Interviewer: How does a nanobody grip a site that mixes charged side chains with a proline-rich loop? The target is an HTH hxlR-type domain-containing protein from Exiguobacterium.

Target sequence: MSKFSIPVEAALKVIGGKWKVVILCHLFKDKYRTSELKRLMPNVSQKMLVQQLRELEQDGVIRRVIYHQAPPKVEYELTDYGRSLKSTMDVLCDWGEQHLQNEHLKNSC

Starting nanobody: QVQLVESGGGSVQAGGSLRLSCAASGVTSGIETMGWFRQAPGKQREFVAAILILLDETYYADSVKGRFTITRDNAKNTMYLQMDSLKPEDTAVYYCNAQALISRRPDESYWGQGTQVTVSS

The two are predicted to dock like this:
């Protein structure tokens, strides 16, 4: 019999991996088009970025804002559910900063 | 700076087909959207079709849905508009359009010179 899943596994299912938390950090600041996110995250491939955005959207963390103009413009923003991750991400970033200082590395979230 | 050159316009009988091409050159890496607009004499320029490059999604005006298809060849930086089941109402000058994100400035919009499409009854 397998052990019960611990709750952090549920969180990682939604925000786990290298790119999703980085996307969320940007979206806490503003809404962005896909091309703007790609520019902010130059090391992610286009295919990976689009896939990460679709997964975050499927999980209800972000939504697409479609401006019905000619031609259409599409931006991504956090949902209310996605915004509920703010305090969690802040604690994670604080821990990460302390971790980097212990290893003589400086990085910010 | 983006340069857009349209080709493929011409005259055709109602029910016929044409394929428009738009070749993009210059600094094309910032282009987010490519599309087609058209303008009949005495009318305002109207949207026909667009492709959102990174999302690989297409959008069409209601008047052309099911009849027109927009595609892009990334290798050639060329966009196409396949126009089927043409009607006299499709007669217009067709303009290629590209919109680019330039850093912290408003989007730049680039236009071709236009290509005439004439559909006779």

Designer: It has to pair charges and fit nonpolar surfaces at once. Every structure and outcome here comes from computation, not experiment. Numbering runs sequentially along each chain, without an antibody scheme.

Interviewer: The first mutant changes binder Glu32 to Gln and Leu101 to Ala. Glu32 forms a salt bridge with target Arg33 and hydrogen-bonds to Ser35; Leu101 lies against target Glu36 and Arg39. Is the predicted effect on affinity positive, negative, or null?

Designer: Negative. The model cannot place this mutant reliably. Losing a charge or a large nonpolar side chain could each be responsible.

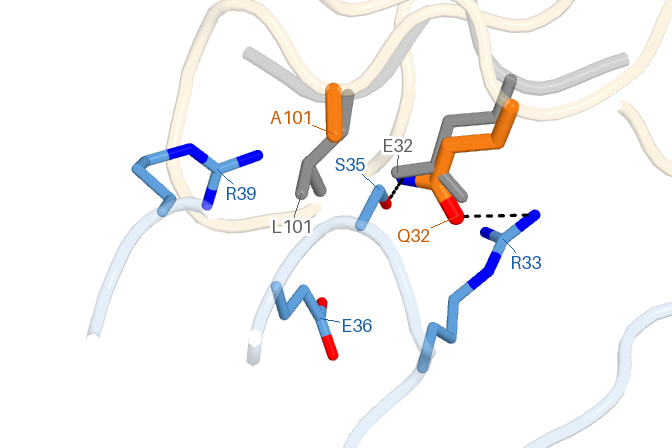
Glu32 to Gln and Leu101 to Ala near target Arg33, Ser35, Glu36 and Arg39, with old side chains gray, new ones orange and target residues blue. Each close-up shows one of several predicted models, with close polar atoms joined by dashes; the text goes by what most predictions agree on, which may be fewer bonds.

Interviewer: Binder Leu54, in CDR2, rests on target Thr34, Ser35 and Gln46. With Leu54 to Ile, does the modelled hold differ?

Designer: Not really. Ile reaches the same residues, so the starting design remains the current lead.

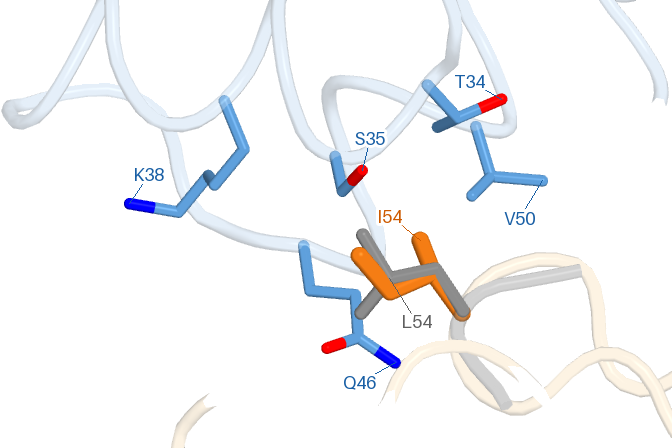
Leu54 to Ile beside target Thr34, Ser35 and Gln46.

Interviewer: Rate binder Gly30 to Asp, Gln99 to Glu and Ile102 to Val together: helps, hurts, or neutral? Gly30 has no stable partner, Gln99 meets target Pro71, and Ile102 grazes target Arg39.

Designer: Helps, by prediction, and all three carry forward. Binder Asp30 gains a salt bridge to target Arg39, while the other two keep their contacts and binder Glu32 loses its bridge to target Arg33. The new charge pair may explain the gain, but no mutation is isolated.

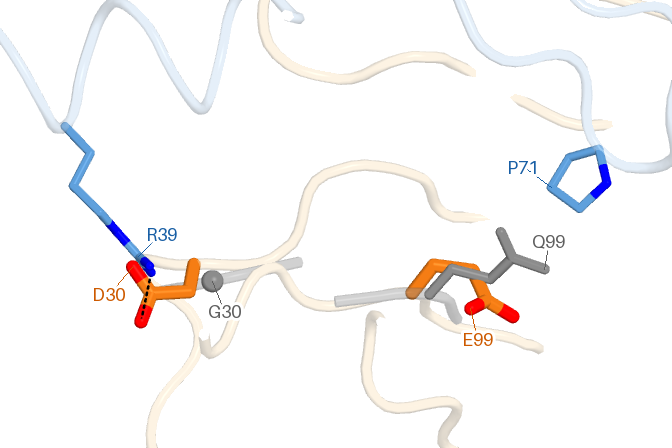
Gln99 to Glu and Gly30 to Asp, with target Pro71 and Arg39.

Interviewer: Binder Ser103, in CDR3, only brushes target Arg39. How would Ser103 to Gly change the interaction?

Designer: It is predicted to strengthen it, giving a new current lead. Gly skims target Glu36 and Arg39, and binder Phe47 picks up packing against target Pro72. Glycine's backbone freedom may let the loop settle better.

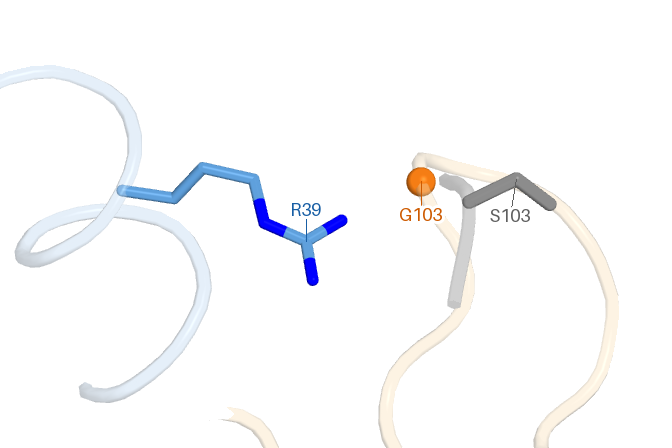
Ser103 to Gly near target Arg39.

Interviewer: Binder Leu54 now also has a backbone hydrogen bond to target Gln46. Is the computed effect of Leu54 to Ile positive, negative, or null here?

Designer: Null. Ile keeps that bond and adds contact with target Lys38, to no evident benefit. Leu stays.

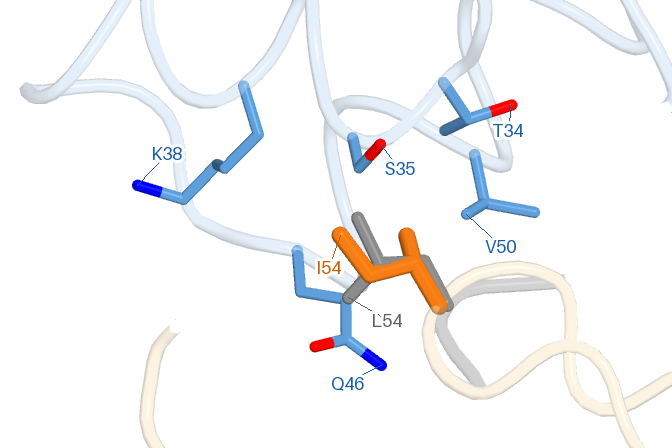
Leu54 to Ile among target Thr34, Ser35, Lys38 and Gln46.

Interviewer: Binder Tyr59 hydrogen-bonds to target Arg64 and leans on Pro72. If we swap Tyr59 to Met, does the binder hold on differently?

Designer: Yes, it loses hold in the model. Met only glances off target Ile66 and His68. New contacts appear elsewhere, including with target Arg54, but the bridge to target Arg39 and the bond to Gln46 disappear. Tyrosine's ring and hydroxyl probably help set the binder's orientation.

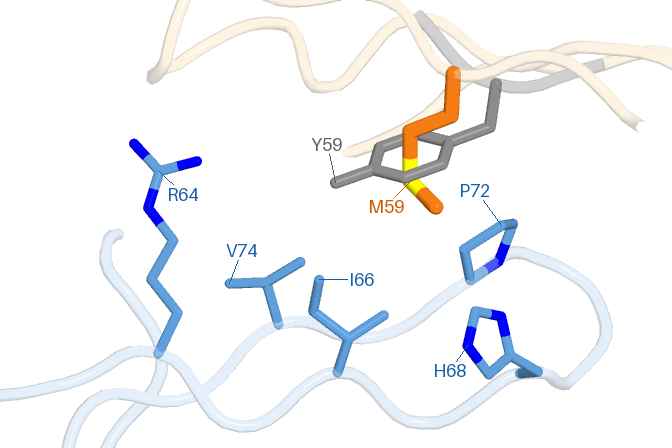
Tyr59 to Met, with target Arg64, Ile66, His68 and Pro72.

Interviewer: Binder Arg104 forms salt bridges with target Asp30 and Glu36 and lies along target Tyr32. How do you rate Arg104 to Thr?

Designer: It hurts predicted binding. Thr makes no lasting contact, presumably because it lacks both the reach and the positive charge that this acidic pair suits.

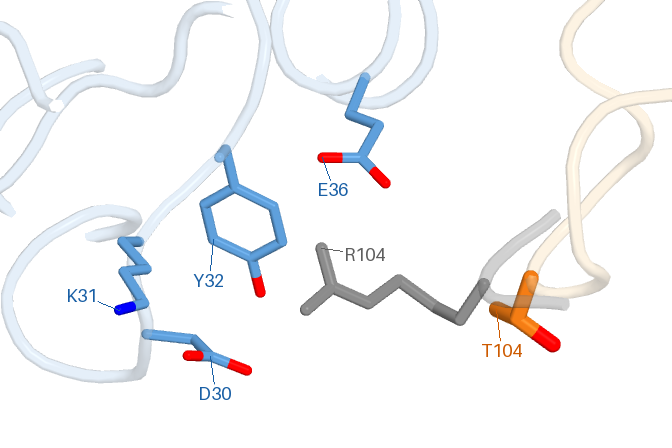
Arg104 to Thr near target Asp30, Tyr32 and Glu36.

Interviewer: Binder Glu32, in CDR1, touches target Arg33 and hydrogen-bonds to Ser35. What would Glu32 to Arg do to the interaction?

Designer: It is expected to weaken it greatly, and no trustworthy pose emerges. A bulky positive side chain beside target Arg33 probably brings repulsion and crowding.

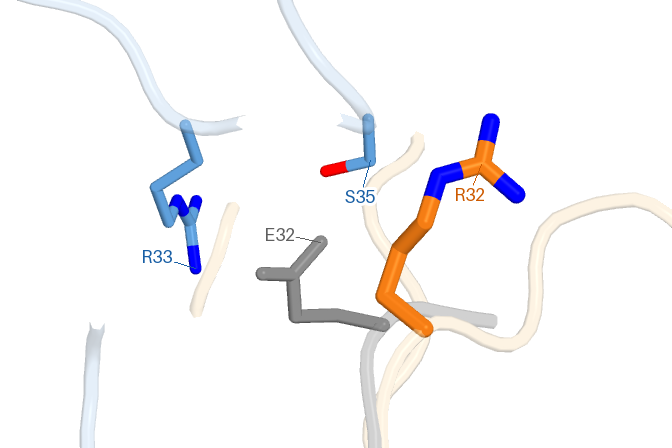
Glu32 to Arg, laid onto the earlier design's pose, beside target Arg33 and Ser35.

Interviewer: Binder Asp30 pairs with target Arg39, and Glu99 sits against target Pro71. Are Asp30 to Glu and Glu99 to Gly together positive, negative, or null for affinity?

Designer: Negative, as modelled. Binder Glu30 loses the bridge despite keeping its charge, and Gly99 hardly reaches the proline. Packing around that target loop also rearranges. Either mutation could be the cause.

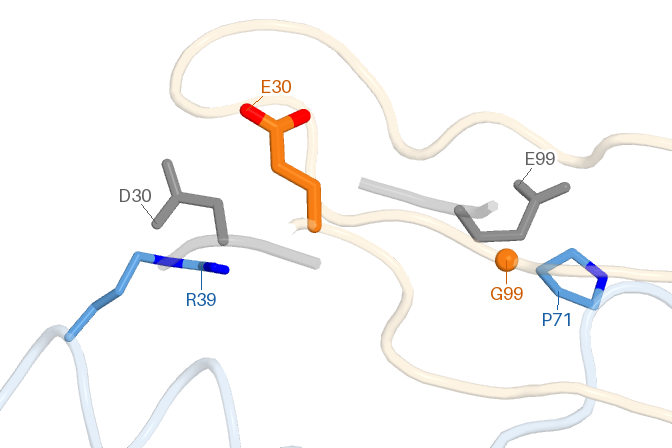
Glu99 to Gly and Asp30 to Glu, with target Pro71 and Arg39.

Interviewer: Binder Glu32 still contacts target Arg33 and Ser35. Does Glu32 to Asp alter the hold?

Designer: Yes, it is predicted to hold better and becomes the current lead. Asp restores the salt bridge to target Arg33 and keeps the Ser35 hydrogen bond, while binder Leu54 gains target Lys38. The shorter side chain seems to position the carboxylate for both partners.

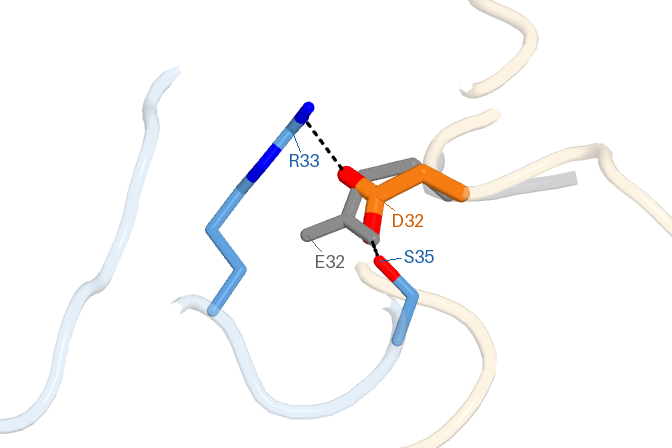
Glu32 to Asp beside target Arg33 and Ser35.

Interviewer: Binder Ile53 grazes target Gln46, and Leu55 nestles against target Thr34 and Val74. Do Ile53 to Lys and Leu55 to Ile help, hurt, or neither?

Designer: They hurt badly in the prediction. Binder Lys53 still only grazes its neighbor, and Ile55 loses target Val74. Lost packing, or added positive charge near a basic surface, could be responsible; this mutant cannot separate them.

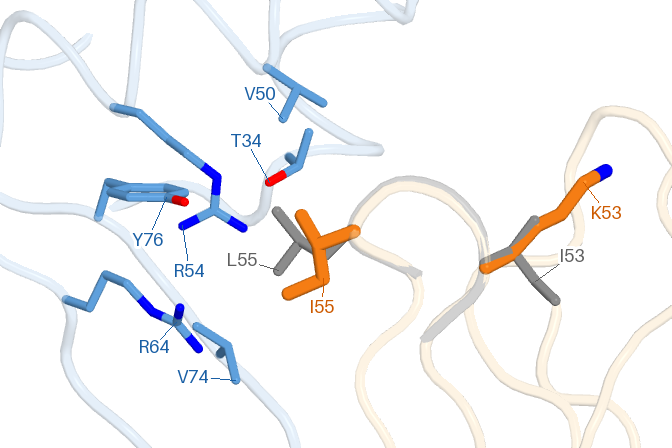
Leu55 to Ile and Ile53 to Lys, with target Thr34, Val50, Arg54 and Val74.

Interviewer: Binder Thr33 rests on target Pro71. How would Thr33 to Ser change things?

Designer: Predicted binding likely wouldn't change. The proline contact thins, which suggests that threonine's methyl group contributes little. Thr stays.

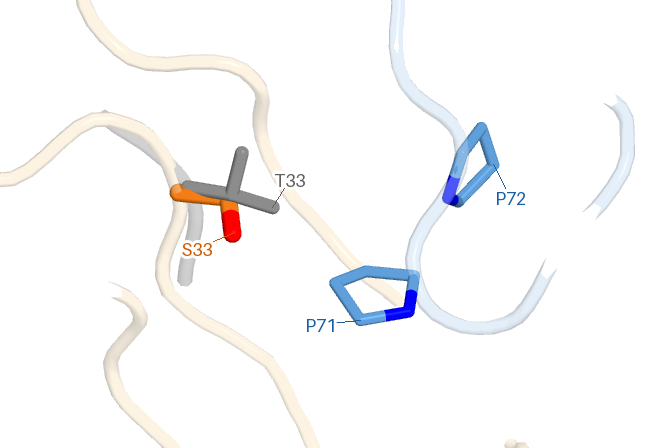
Thr33 to Ser near target Pro71 and Pro72.

Interviewer: Binder Asp32 engages target Arg33 and Ser35, while Val102 brushes target Arg39. Is the effect of Asp32 to Ser with Val102 to Gly positive, negative, or null?

Designer: Strongly negative by computation, with no dependable pose. That fits a need for an acid at binder position 32, though the glycine might also loosen CDR3.

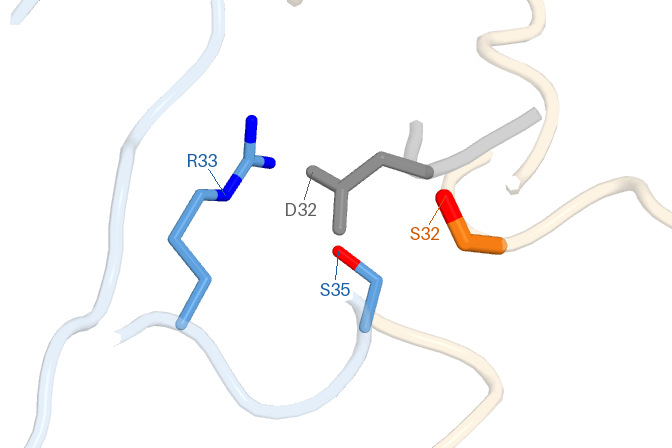
Asp32 to Ser beside target Arg33 and Ser35.

Interviewer: Binder Leu54 now covers target Thr34, Ser35, Lys38 and Gln46. Does Leu54 to Ile hold differently in this setting?

Designer: Not really; the prediction is about the same. Ile lets go of target Lys38 but keeps the rest, and the current lead stands.

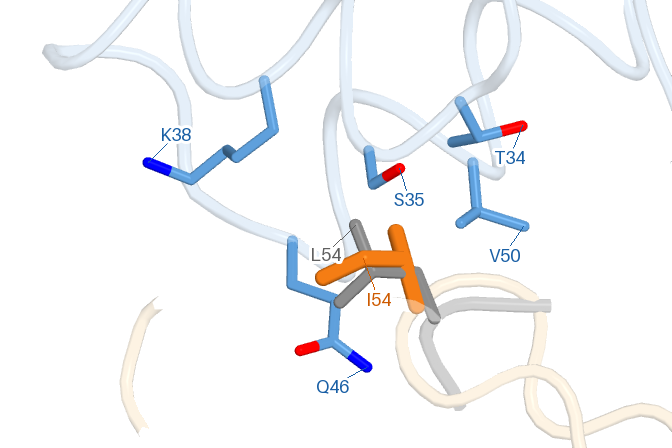
Leu54 to Ile, with target Thr34, Ser35, Lys38 and Gln46.

Interviewer: From those same contacts, how do you rate binder Leu54 to Ser?

Designer: It hurts modelled affinity. The backbone bond survives, but packing on target Lys38 and Gln46 goes, as does binder Asp32's packing on target Arg33. Since Ile is tolerated, nonpolar bulk seems to matter more than exact shape.

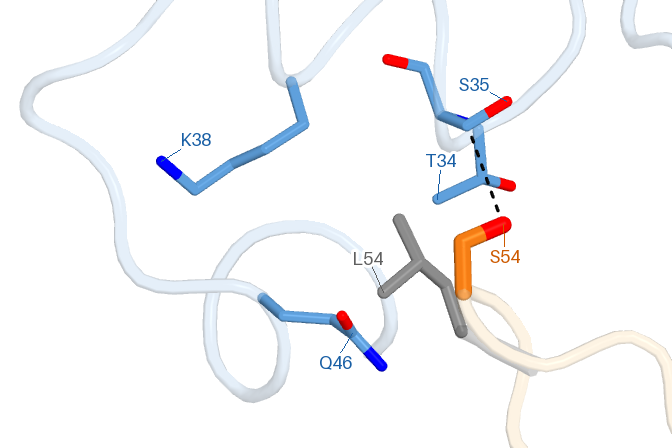
Leu54 to Ser among target Thr34, Ser35, Lys38 and Gln46.

Interviewer: Binder Leu52 sits against target Val74, and Arg105 has no consistent target contact. How would Leu52 to Ile with Arg105 to Gly change the interaction?

Designer: They are predicted to strengthen it, and both are kept. Binder Ile52 still meets target Val74 and Gly105 has no steady partner, so the contacts do not explain the gain.

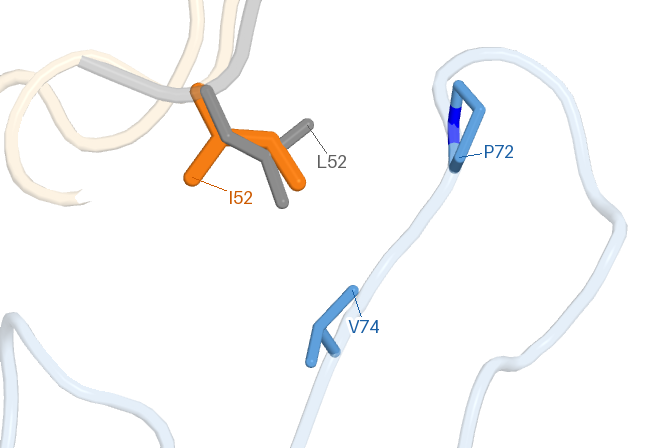
Leu52 to Ile near target Pro72 and Val74.

Interviewer: Which design comes out best overall?

Designer: That last mutant, predicted to bind far better than the start, with a confidently modelled interface. It carries Gly30 to Asp, Glu32 to Asp, Leu52 to Ile, Gln99 to Glu, Ile102 to Val, Ser103 to Gly and Arg105 to Gly.

Final nanobody: QVQLVESGGGSVQAGGSLRLSCAASGVTSDIDTMGWFRQAPGKQREFVAAIIILLDETYYADSVKGRFTITRDNAKNTMYLQMDSLKPEDTAVYYCNAEALVGRGPDESYWGQGTQVTVSS

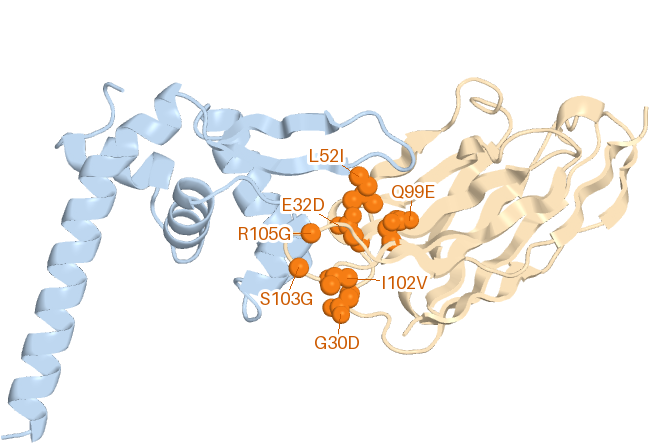
The whole final complex, target pale blue and binder pale orange, with side chains that differ from the start as orange spheres.

Interviewer: What does this target want from a binder?

Designer: The predictions favor matched charges: binder Asp32 for target Arg33 and Ser35, binder Arg104 for target Asp30 and Glu36, and, less certainly, binder Asp30 for target Arg39. They also favor Leu or Ile at binder position 54, Tyr59 against target Pro72, and Gly103 in CDR3.

Other contacts are never changed alone, so their importance is inferred. Binder Phe37 and Phe47 cover the target's proline loop, binder Ile52 and Leu55 cover target Val74, and binder Leu101 lies against target Arg39. Binder Glu57 and Asp107 pair with target Arg64 and Arg33, respectively.

On the binder, the predictions argue against a positive charge at 32, a small polar residue at 54, trading away the aromatic ring at 59, and shortening and neutralizing Arg104.